# Shaping a nanobody against a DUF4398 protein

Our starting design is a 119-residue nanobody, set against a largely helical face of a DUF4398 domain-containing protein from a Bdellovibrionales bacterium. Every structure and binding verdict here comes from computation, with no experiment behind it.

The target: MVALGLWGCASSPPVAEYAIARTALESAREKEAARYASGYWHRAEEYYRKGEKAFQDSDFNGARGYFERARIFAEKAENSTRLKLFQTGEGIP

The starting nanobody: QVQLQESGGGLVQAGGSLRLSCAASGIKGVLAILAWYRQTPGKQRERIAIILINGLKNYVDSVKGRFTISRDDAKNTMYLQMNSLIPEDTAVYYCNLFQLYDGVSGDFWGRGTQVTVSS

Here is the predicted structure of the unmutated complex.
Amino acid sequence: MVALGLWGCASSPPVAEYAIARTALESAREKEAARYASGYWHRAEEYYRKGEKAFQDSDFNGARGYFERARIFAEKAENSTRLKLFQTGEGIP
Amino acid sequence: QVQLQESGGGLVQAGGSLRLSCAASGIKGVLAILAWYRQTPGKQRERIAIILINGLKNYVDSVKGRFTISRDDAKNTMYLQMNSLIPEDTAVYYCNLFQLYDGVSGDFWGRGTQVTVSS
Repeated sequence: MVALGLWGCASSPPVAEYAIARTALESAREKEAARYASGYWHRAEEYYRKGEKAFQDSDFNGARGYFERARIFAEKAENSTRLKLFQTGEGIP
Repeated sequence: QVQLQESGGGLVQAGGSLRLSCAASGIKGVLAILAWYRQTPGKQRERIAIILINGLKNYVDSVKGRFTISRDDAKNTMYLQMNSLIPEDTAVYYCNLFQLYDGVSGDFWGRGTQVTVSS
């Protein structure tokens, strides 16, 4: 008998992780991170798309991990962009 | 305050259709994930459909191909189109909202609407 499988709560949908990742990608996109930090941006997009696919496939634990990685790379993309614009004077009004 | 109100439930013959609505009020912004749950007597509440902000959807196997979740953000309303109904679909149906706004998260529920499918 496997009592652990009866919890069901281990497979709850990753709604918070999705919302946070989406916000992070939108913020990075608004700063033009696809232009100035393309490597980090494309990694963020890739993980976000993998999260969406996992969500559709009911792999909620996988989707959670992918959305967390998407958030991390979106934040790296935004930070890298902000530093580049500061160094060139383009991000300073 | 956030309030959710289901409507559209009722009695329907097997093979028939119903469309449930969930109207939300008291919401600031549109950062919302919406879901339908149902509960039959003696069983735990089951999530049957979920829709993300971008319209991406997930269904449990028992309703795939028969039920369609959708959203109208202009009206703050979610829908569940239920086709090819069977007696096993008889349950109280609840709408659910997860909202993340301004650093505050909330999980909100409607009062439920009864769907009864006769054979």

Residues are numbered sequentially along each chain, without an antibody scheme.

The binder's CDR2 makes the broadest contact. Its Ile50, Leu52, Ile53 and Leu56 cover the target's Pro13, Tyr18, Arg22, Glu52, Phe55 and Gln56. The binder's Asn54 hydrogen-bonds to target Glu52, and its Asn58 to target Ser58 and the backbone of Phe55. Ile33 in CDR1 meets target Val15 and Tyr18, while Phe98 and Leu100 in CDR3 cover target Val15, Ala16 and Ala19. Framework Arg47 lies against target Pro13 and Phe60.

Each candidate swaps binder residues in the working design, the best so far, and is compared with it.

## 1. Position 55

The Gly55 to Asp mutant should bind the target more avidly than the starting design. Neither residue makes a lasting contact with the target, so contacts don't explain the gain. Perhaps replacing flexible glycine steadies CDR2. Asp55 joins the working design.

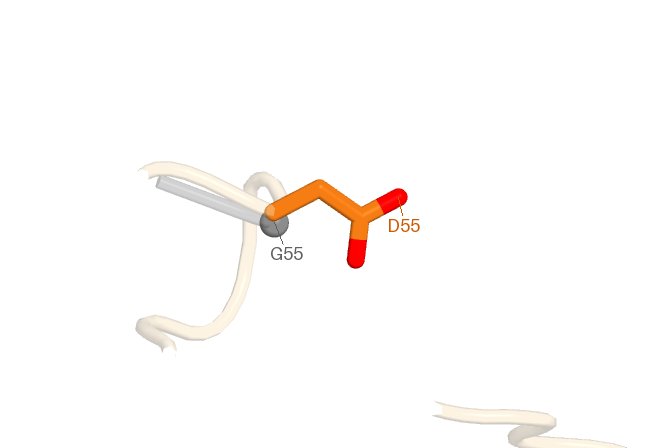
Gly55 to Asp, with the old side chain gray and the new one orange; target residues, blue in these close-ups, are too distant to appear. The close-ups each come from a single predicted structure, whose polar contacts are dashed; some don't hold up in repeat predictions, and the text doesn't count them.

## 2. Positions 33, 53, 58 and 59

The binder bearing Ile33 to Leu, Ile53 to Pro, Asn58 to Asp and Tyr59 to Asn is predicted to engage the target far less tightly. It cannot be placed reliably. In the working design, Asn58 hydrogen-bonds to the target's Phe55 and Gln56 backbone, and aspartate lacks its donor group. Proline could also distort the backbone at 53, which bonds to target Tyr18. We can't separate these effects.

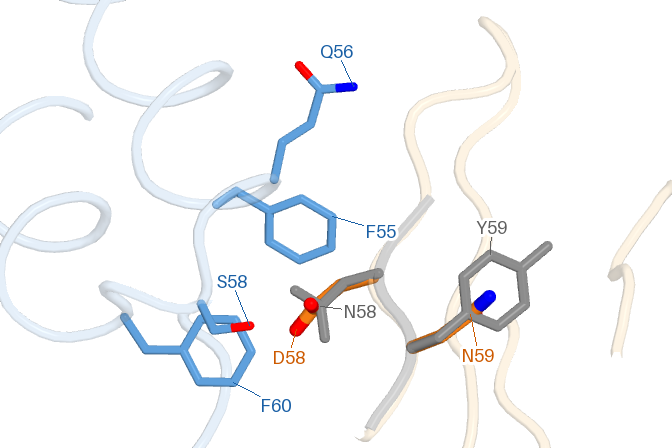
Asn58 to Asp and Tyr59 to Asn, overlaid on the earlier pose beside target Phe55, Gln56, Ser58 and Phe60.

## 3. Positions 33, 52, 53 and 54

If you swap Ile33 to Tyr, Leu52 to Ile, Ile53 to Lys and Asn54 to Phe, predicted binding goes down sharply. The binder shifts. Tyr33 loses target Tyr18, Lys53 only grazes it, and Phe54 rests on target Arg22 instead of bonding to Glu52. Although the binder's Leu56 now reaches target Tyr18, CDR3 lets go of target Val15, Ala16 and Ala19.

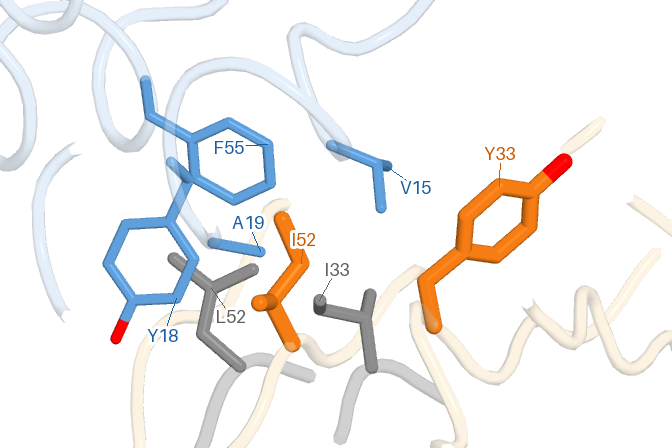
Leu52 to Ile and Ile33 to Tyr, with target Val15, Tyr18, Ala19 and Phe55.

## 4. Position 56

For Leu56 to Ser, the predicted binding outlook is strongly negative. Leucine lies across the target's Glu52, Phe55 and Gln56; with serine, no dependable pose emerges. Even polar side chains have carbon stems to lean on, and serine is probably too short and polar to cover them.

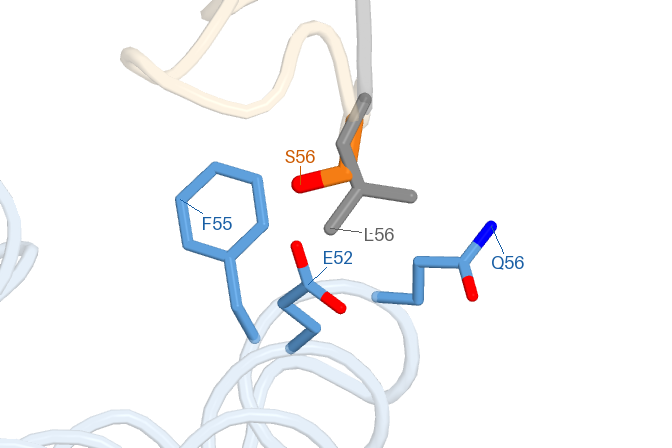
Leu56 to Ser, overlaid on the earlier pose with target Glu52, Phe55 and Gln56.

## 5. Positions 50, 56 and 98

If the binder takes on Ile50 to Leu, Leu56 to Tyr and Phe98 to Leu, its modelled engagement will likely be badly impaired. Its placement becomes uncertain. The original residues cover target Pro13, Phe55 and Val15, among others. The replacements remain largely hydrophobic, which suggests that shape matters too.

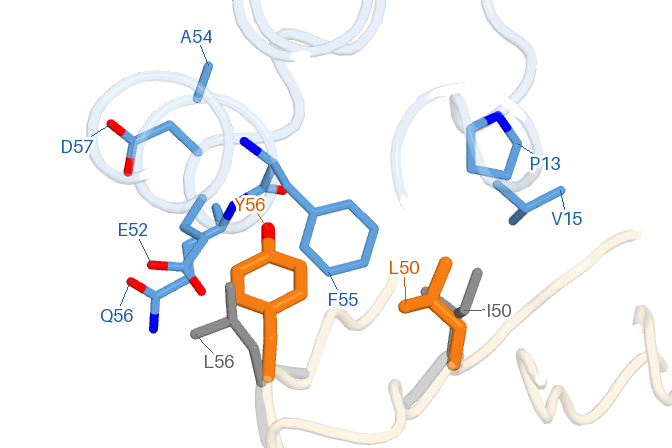
Leu56 to Tyr and Ile50 to Leu, overlaid on the earlier pose near target Pro13, Glu52, Phe55 and Gln56.

## 6. Positions 33, 56 and 100

The mutant with Ile33 to Tyr, Leu56 to Thr and Leu100 to Met should, by prediction, bind far less avidly. No trustworthy complex appears. Threonine, like serine, may leave target Glu52, Phe55 and Gln56 poorly covered, though the swaps facing target Tyr18 and Ala19 could contribute.

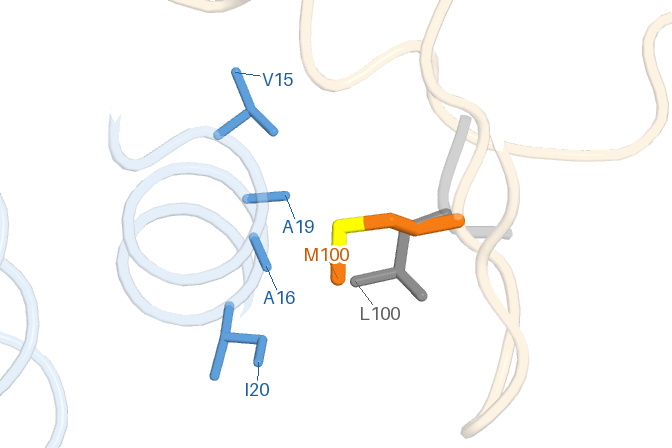
Leu100 to Met, overlaid on the earlier pose with target Val15, Ala16, Ala19 and Ile20.

## 7. Position 52

The binder bearing Leu52 to Ala is expected to engage the target much less tightly. Leucine spans the target's Tyr18 and Phe55 rings, and without it the binder finds no convincing position. Alanine's lone methyl presumably leaves a hollow there.

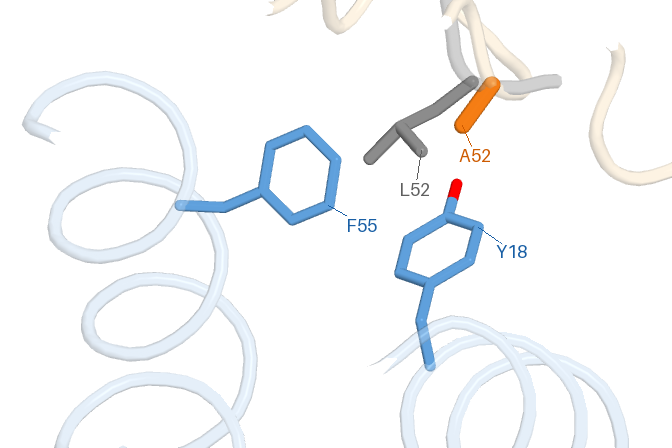
Leu52 to Ala, with target Tyr18 and Phe55.

## 8. Position 100

If you swap Leu100 to Ile, predicted binding stays about level. Either isomer sits against target Ala19, suggesting that this spot tolerates a change in branching. Elsewhere, the binder's Asn58 loses its bond to the target's Gln56 backbone, at little apparent cost. The working design keeps leucine.

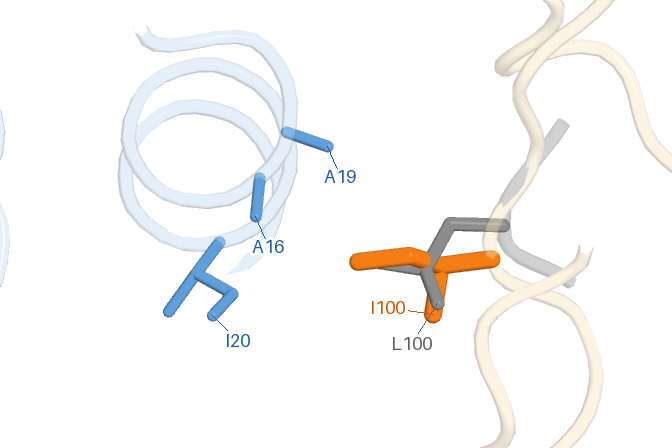
Leu100 to Ile, with target Ala16, Ala19 and Ile20.

## 9. Position 33

Ile33 to Phe has a decidedly negative predicted binding outlook. Phenylalanine keeps target Val15 but loses Tyr18, and the binder's Ile53 loses its backbone hydrogen bond to that tyrosine. Tyr33 lost the same ring contact in candidate 3, so an aromatic is probably too bulky here.

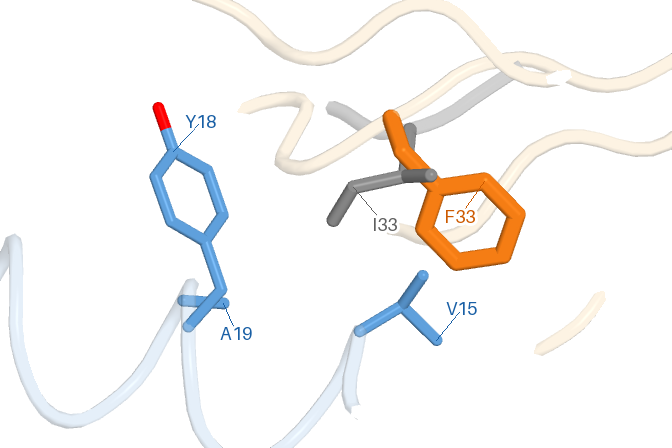
Ile33 to Phe, with target Val15, Tyr18 and Ala19.

## 10. Positions 52, 59 and 98

With Leu52 to Phe, Tyr59 to Phe and Phe98 to Leu, modelled engagement will likely be severely impaired. The pose is left unresolved. A ring at 52 may crowd target Tyr18 and Phe55, while leucine at 98 offers less surface to target Val15 and Ala16. The binder's Tyr59 only brushes target Ser58, making that swap a weaker suspect.

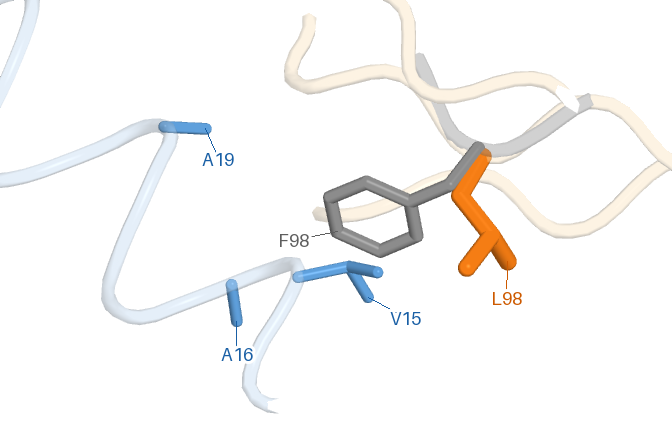
Phe98 to Leu, overlaid on the earlier pose with target Val15, Ala16 and Ala19.

## 11. Positions 33, 56 and 58

The mutant combining Ile33 to Val, Leu56 to Pro and Asn58 to Tyr is predicted to bind far less avidly. We get no credible pose. Proline removes leucine's reach, and tyrosine replaces the compact amide that bonds to target Ser58 and the nearby backbone. Either could mask whatever valine does.

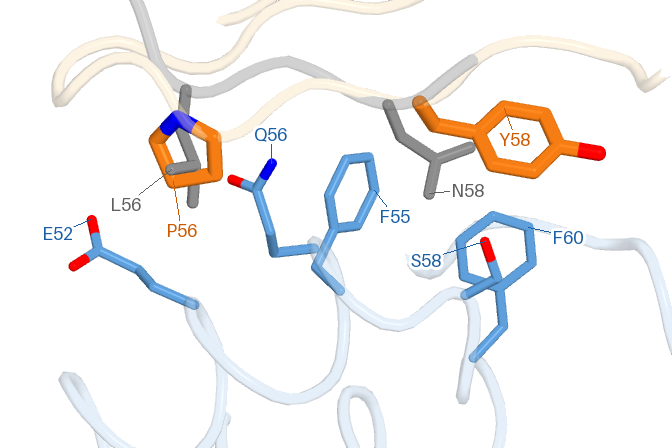
Asn58 to Tyr and Leu56 to Pro, with target Glu52, Phe55, Gln56, Ser58 and Phe60.

## 12. Positions 33, 56, 100 and 107

The binder bearing Ile33 to Arg, Leu56 to Arg, Leu100 to Asp and Asp107 to Glu is expected to engage far less tightly. It has no well-defined placement. Position 107 starts clear of the target, but the other swaps put charges where hydrophobic residues met target Val15, Phe55 and Ala19. Stripping water from those charges is probably costly.

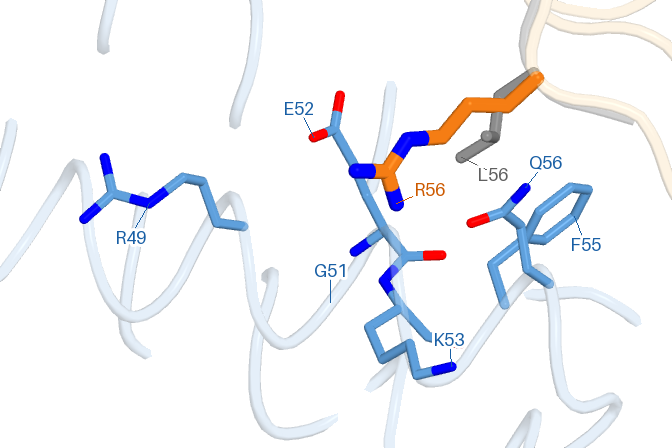
Leu56 to Arg, overlaid on the earlier pose near target Glu52, Phe55 and Gln56.

## 13. Position 52

If you swap Leu52 to Ile alone, predicted binding drops steeply. Isoleucine still touches target Tyr18 and Phe55, but its neighbors suffer: the binder's Ile53 loses Tyr18, and its Asn54 loses the hydrogen bond to target Glu52. Branching closer to the backbone may nudge the loop out of place.

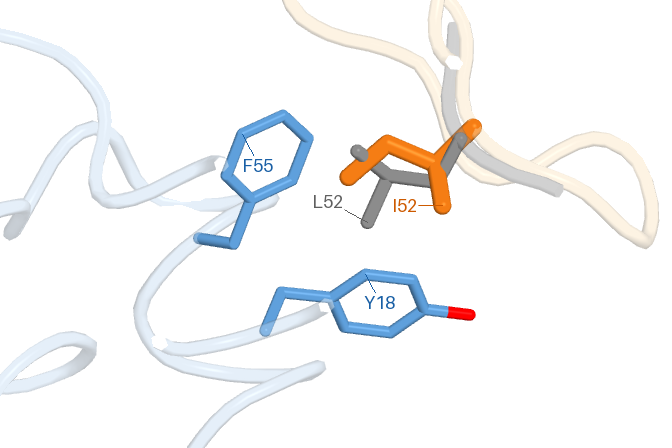
Leu52 to Ile, with target Tyr18 and Phe55.

## 14. Positions 31, 53, 57 and 100

For Leu31 to Val, Ile53 to Thr, Lys57 to Thr and Leu100 to Tyr, the predicted binding outlook is positive. Tyrosine's larger surface reaches beyond target Ala19 to Ile20 and Thr23, and Val31 newly meets Ala19. Thr53 trades hydrophobic contact for hydrogen bonds to target Tyr18 and Arg22, while position 57 stays peripheral. The binder's Asn58 gives up its bond to target Gln56. Broader helix coverage may explain the gain, but the credit is shared, and all four swaps enter the working design.

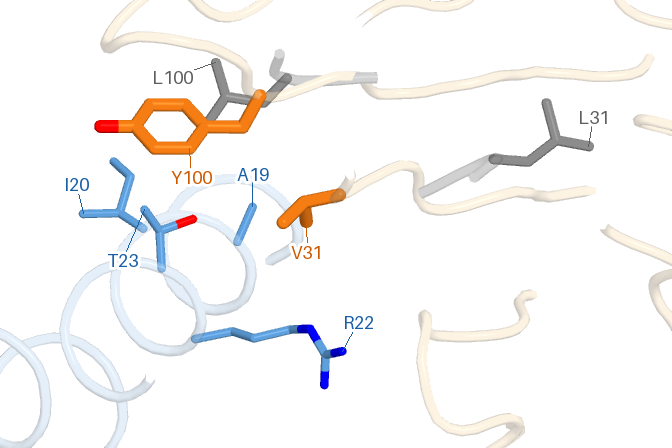
Leu100 to Tyr and Leu31 to Val, with target Ala19, Ile20, Arg22 and Thr23.

## 15. Positions 57, 58 and 98

If the binder takes on Thr57 to Leu, Asn58 to Tyr and Phe98 to Val, its modelled engagement will likely be greatly impaired. No arrangement is convincing. Thr57 only skims the target, so the likelier causes are losing the amide beside target Phe55 and Ser58, or the ring over target Val15 and Ala16.

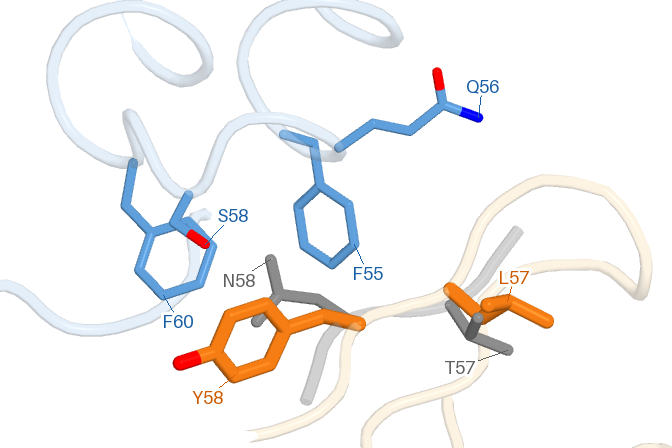
Asn58 to Tyr and Thr57 to Leu, with target Phe55, Gln56, Ser58 and Phe60.

## 16. Positions 30, 33 and 102

The mutant with Val30 to Gly, Ile33 to Val and Asp102 to Arg is predicted to bind more avidly. Val33 holds target Val15 and Tyr18, and positions 30 and 102 stay out of lasting contact. The binder's Val31 gains target Tyr18 and Arg22, although its Thr53 loses its hydrogen bonds and its Arg47 leaves target Phe60. Smaller side chains may let CDR1 settle closer, but no swap is isolated. All three are carried forward.

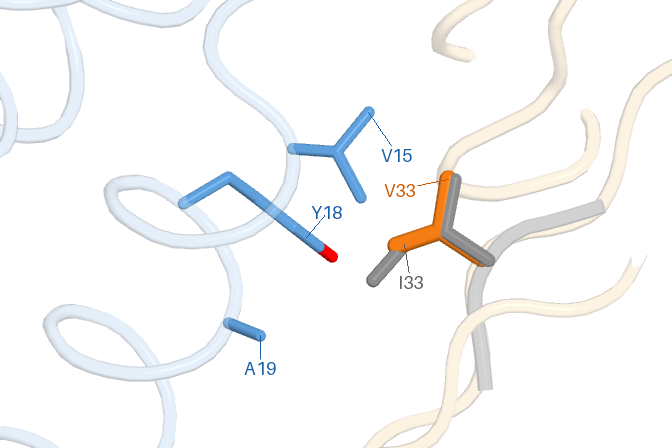
Ile33 to Val, with target Val15, Tyr18 and Ala19.

## 17. Positions 50, 55, 58 and 100

The binder bearing Ile50 to Val, Asp55 to Trp, Asn58 to His and Tyr100 to His is expected to engage less tightly. His100 preserves tyrosine's contacts, so the trouble seems to lie in CDR2. The shorter Val50 loses target Phe55. Trp55 lacks the backbone hydrogen bond that Asp55 by now makes to target Gln56. His58 stays against target Phe55 and Phe60 but forms none of asparagine's hydrogen bonds.

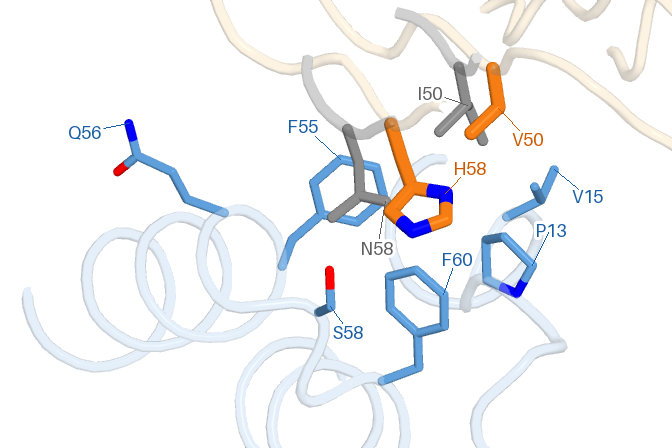
Asn58 to His and Ile50 to Val, with target Pro13, Phe55, Ser58 and Phe60.

## 18. Positions 55, 56 and 98

If you swap Asp55 to Pro, Leu56 to Lys and Phe98 to Leu, predicted binding goes down. Pro55 retains the backbone bond to target Gln56. Lys56 touches target Glu52, with no salt bridge evident, and loses Gln56. Leu98 just grazes target Val15, where phenylalanine covered Val15, Ala16 and Ala19. Lost packing is the plausible cause.

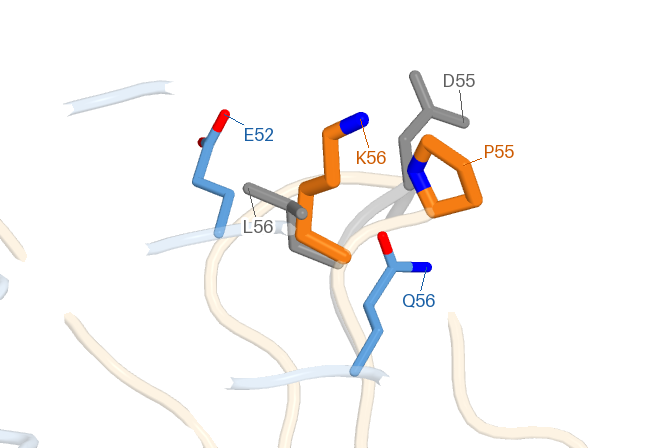
Leu56 to Lys and Asp55 to Pro, with target Glu52 and Gln56.

## 19. Positions 50, 52 and 100

Together, Ile50 to Phe, Leu52 to Tyr and Tyr100 to Thr have a very negative predicted binding outlook. The complex cannot be modelled with confidence. The new rings may overfill the space around target Phe55, while threonine probably cannot span target Ala19, Ile20 and Thr23.

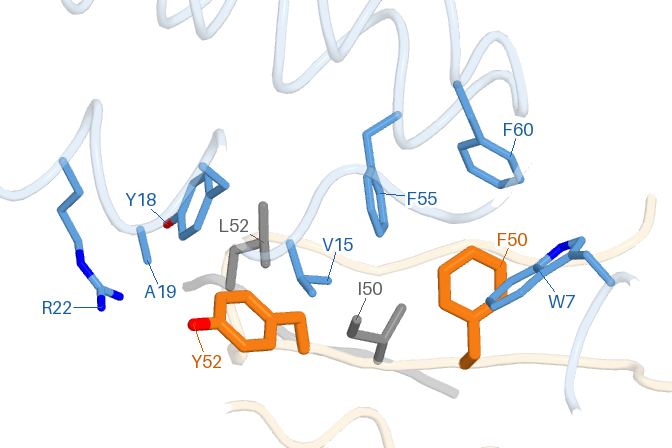
Ile50 to Phe and Leu52 to Tyr, near target Val15, Tyr18, Phe55 and Phe60.

## What this target asks of a binder

The best design is candidate 16, which also carries the swaps from candidates 1 and 14. Its interface is modelled confidently, and it is predicted to bind far better than the start.

Its sequence: QVQLQESGGGLVQAGGSLRLSCAASGIKGGVAVLAWYRQTPGKQRERIAIILTNDLTNYVDSVKGRFTISRDDAKNTMYLQMNSLIPEDTAVYYCNLFQYYRGVSGDFWGRGTQVTVSS

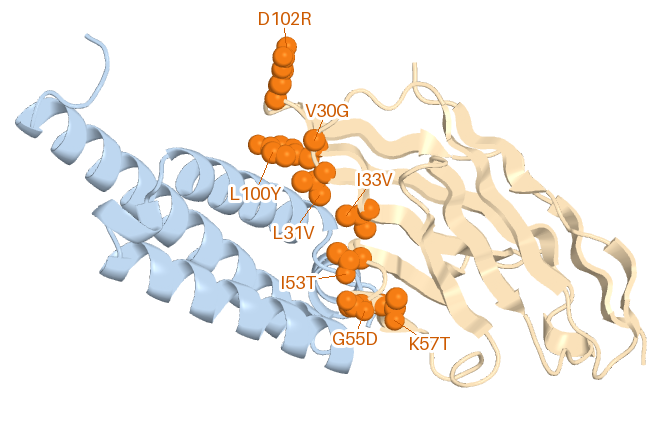
The final complex, with the target pale blue, the binder pale orange and the side chains that differ from the start as orange spheres.

The predictions favor closely fitted aliphatic residues around the target's Tyr18 and Phe55. Single swaps make the strongest case, supporting leucine at binder positions 52 and 56 and a modest, nonaromatic side chain at 33. Grouped swaps suggest keeping the binder's Ile50, and its Asn58 for hydrogen bonds to target Ser58 and the Phe55 backbone.

Along the target helix from Val15 to Thr23, they favor broad coverage: small valines at binder positions 31 and 33, and rings at 98 and 100, though these too are judged in combination. Asp55 is favored for reasons the contacts leave unclear.

They argue against shrinking or rebranching the binder's Leu52, putting a small polar residue at 56, forcing a ring into 33 and, less certainly, charging the hydrophobic contacts. On this surface, the shape of a side chain appears to count as much as its hydrophobicity.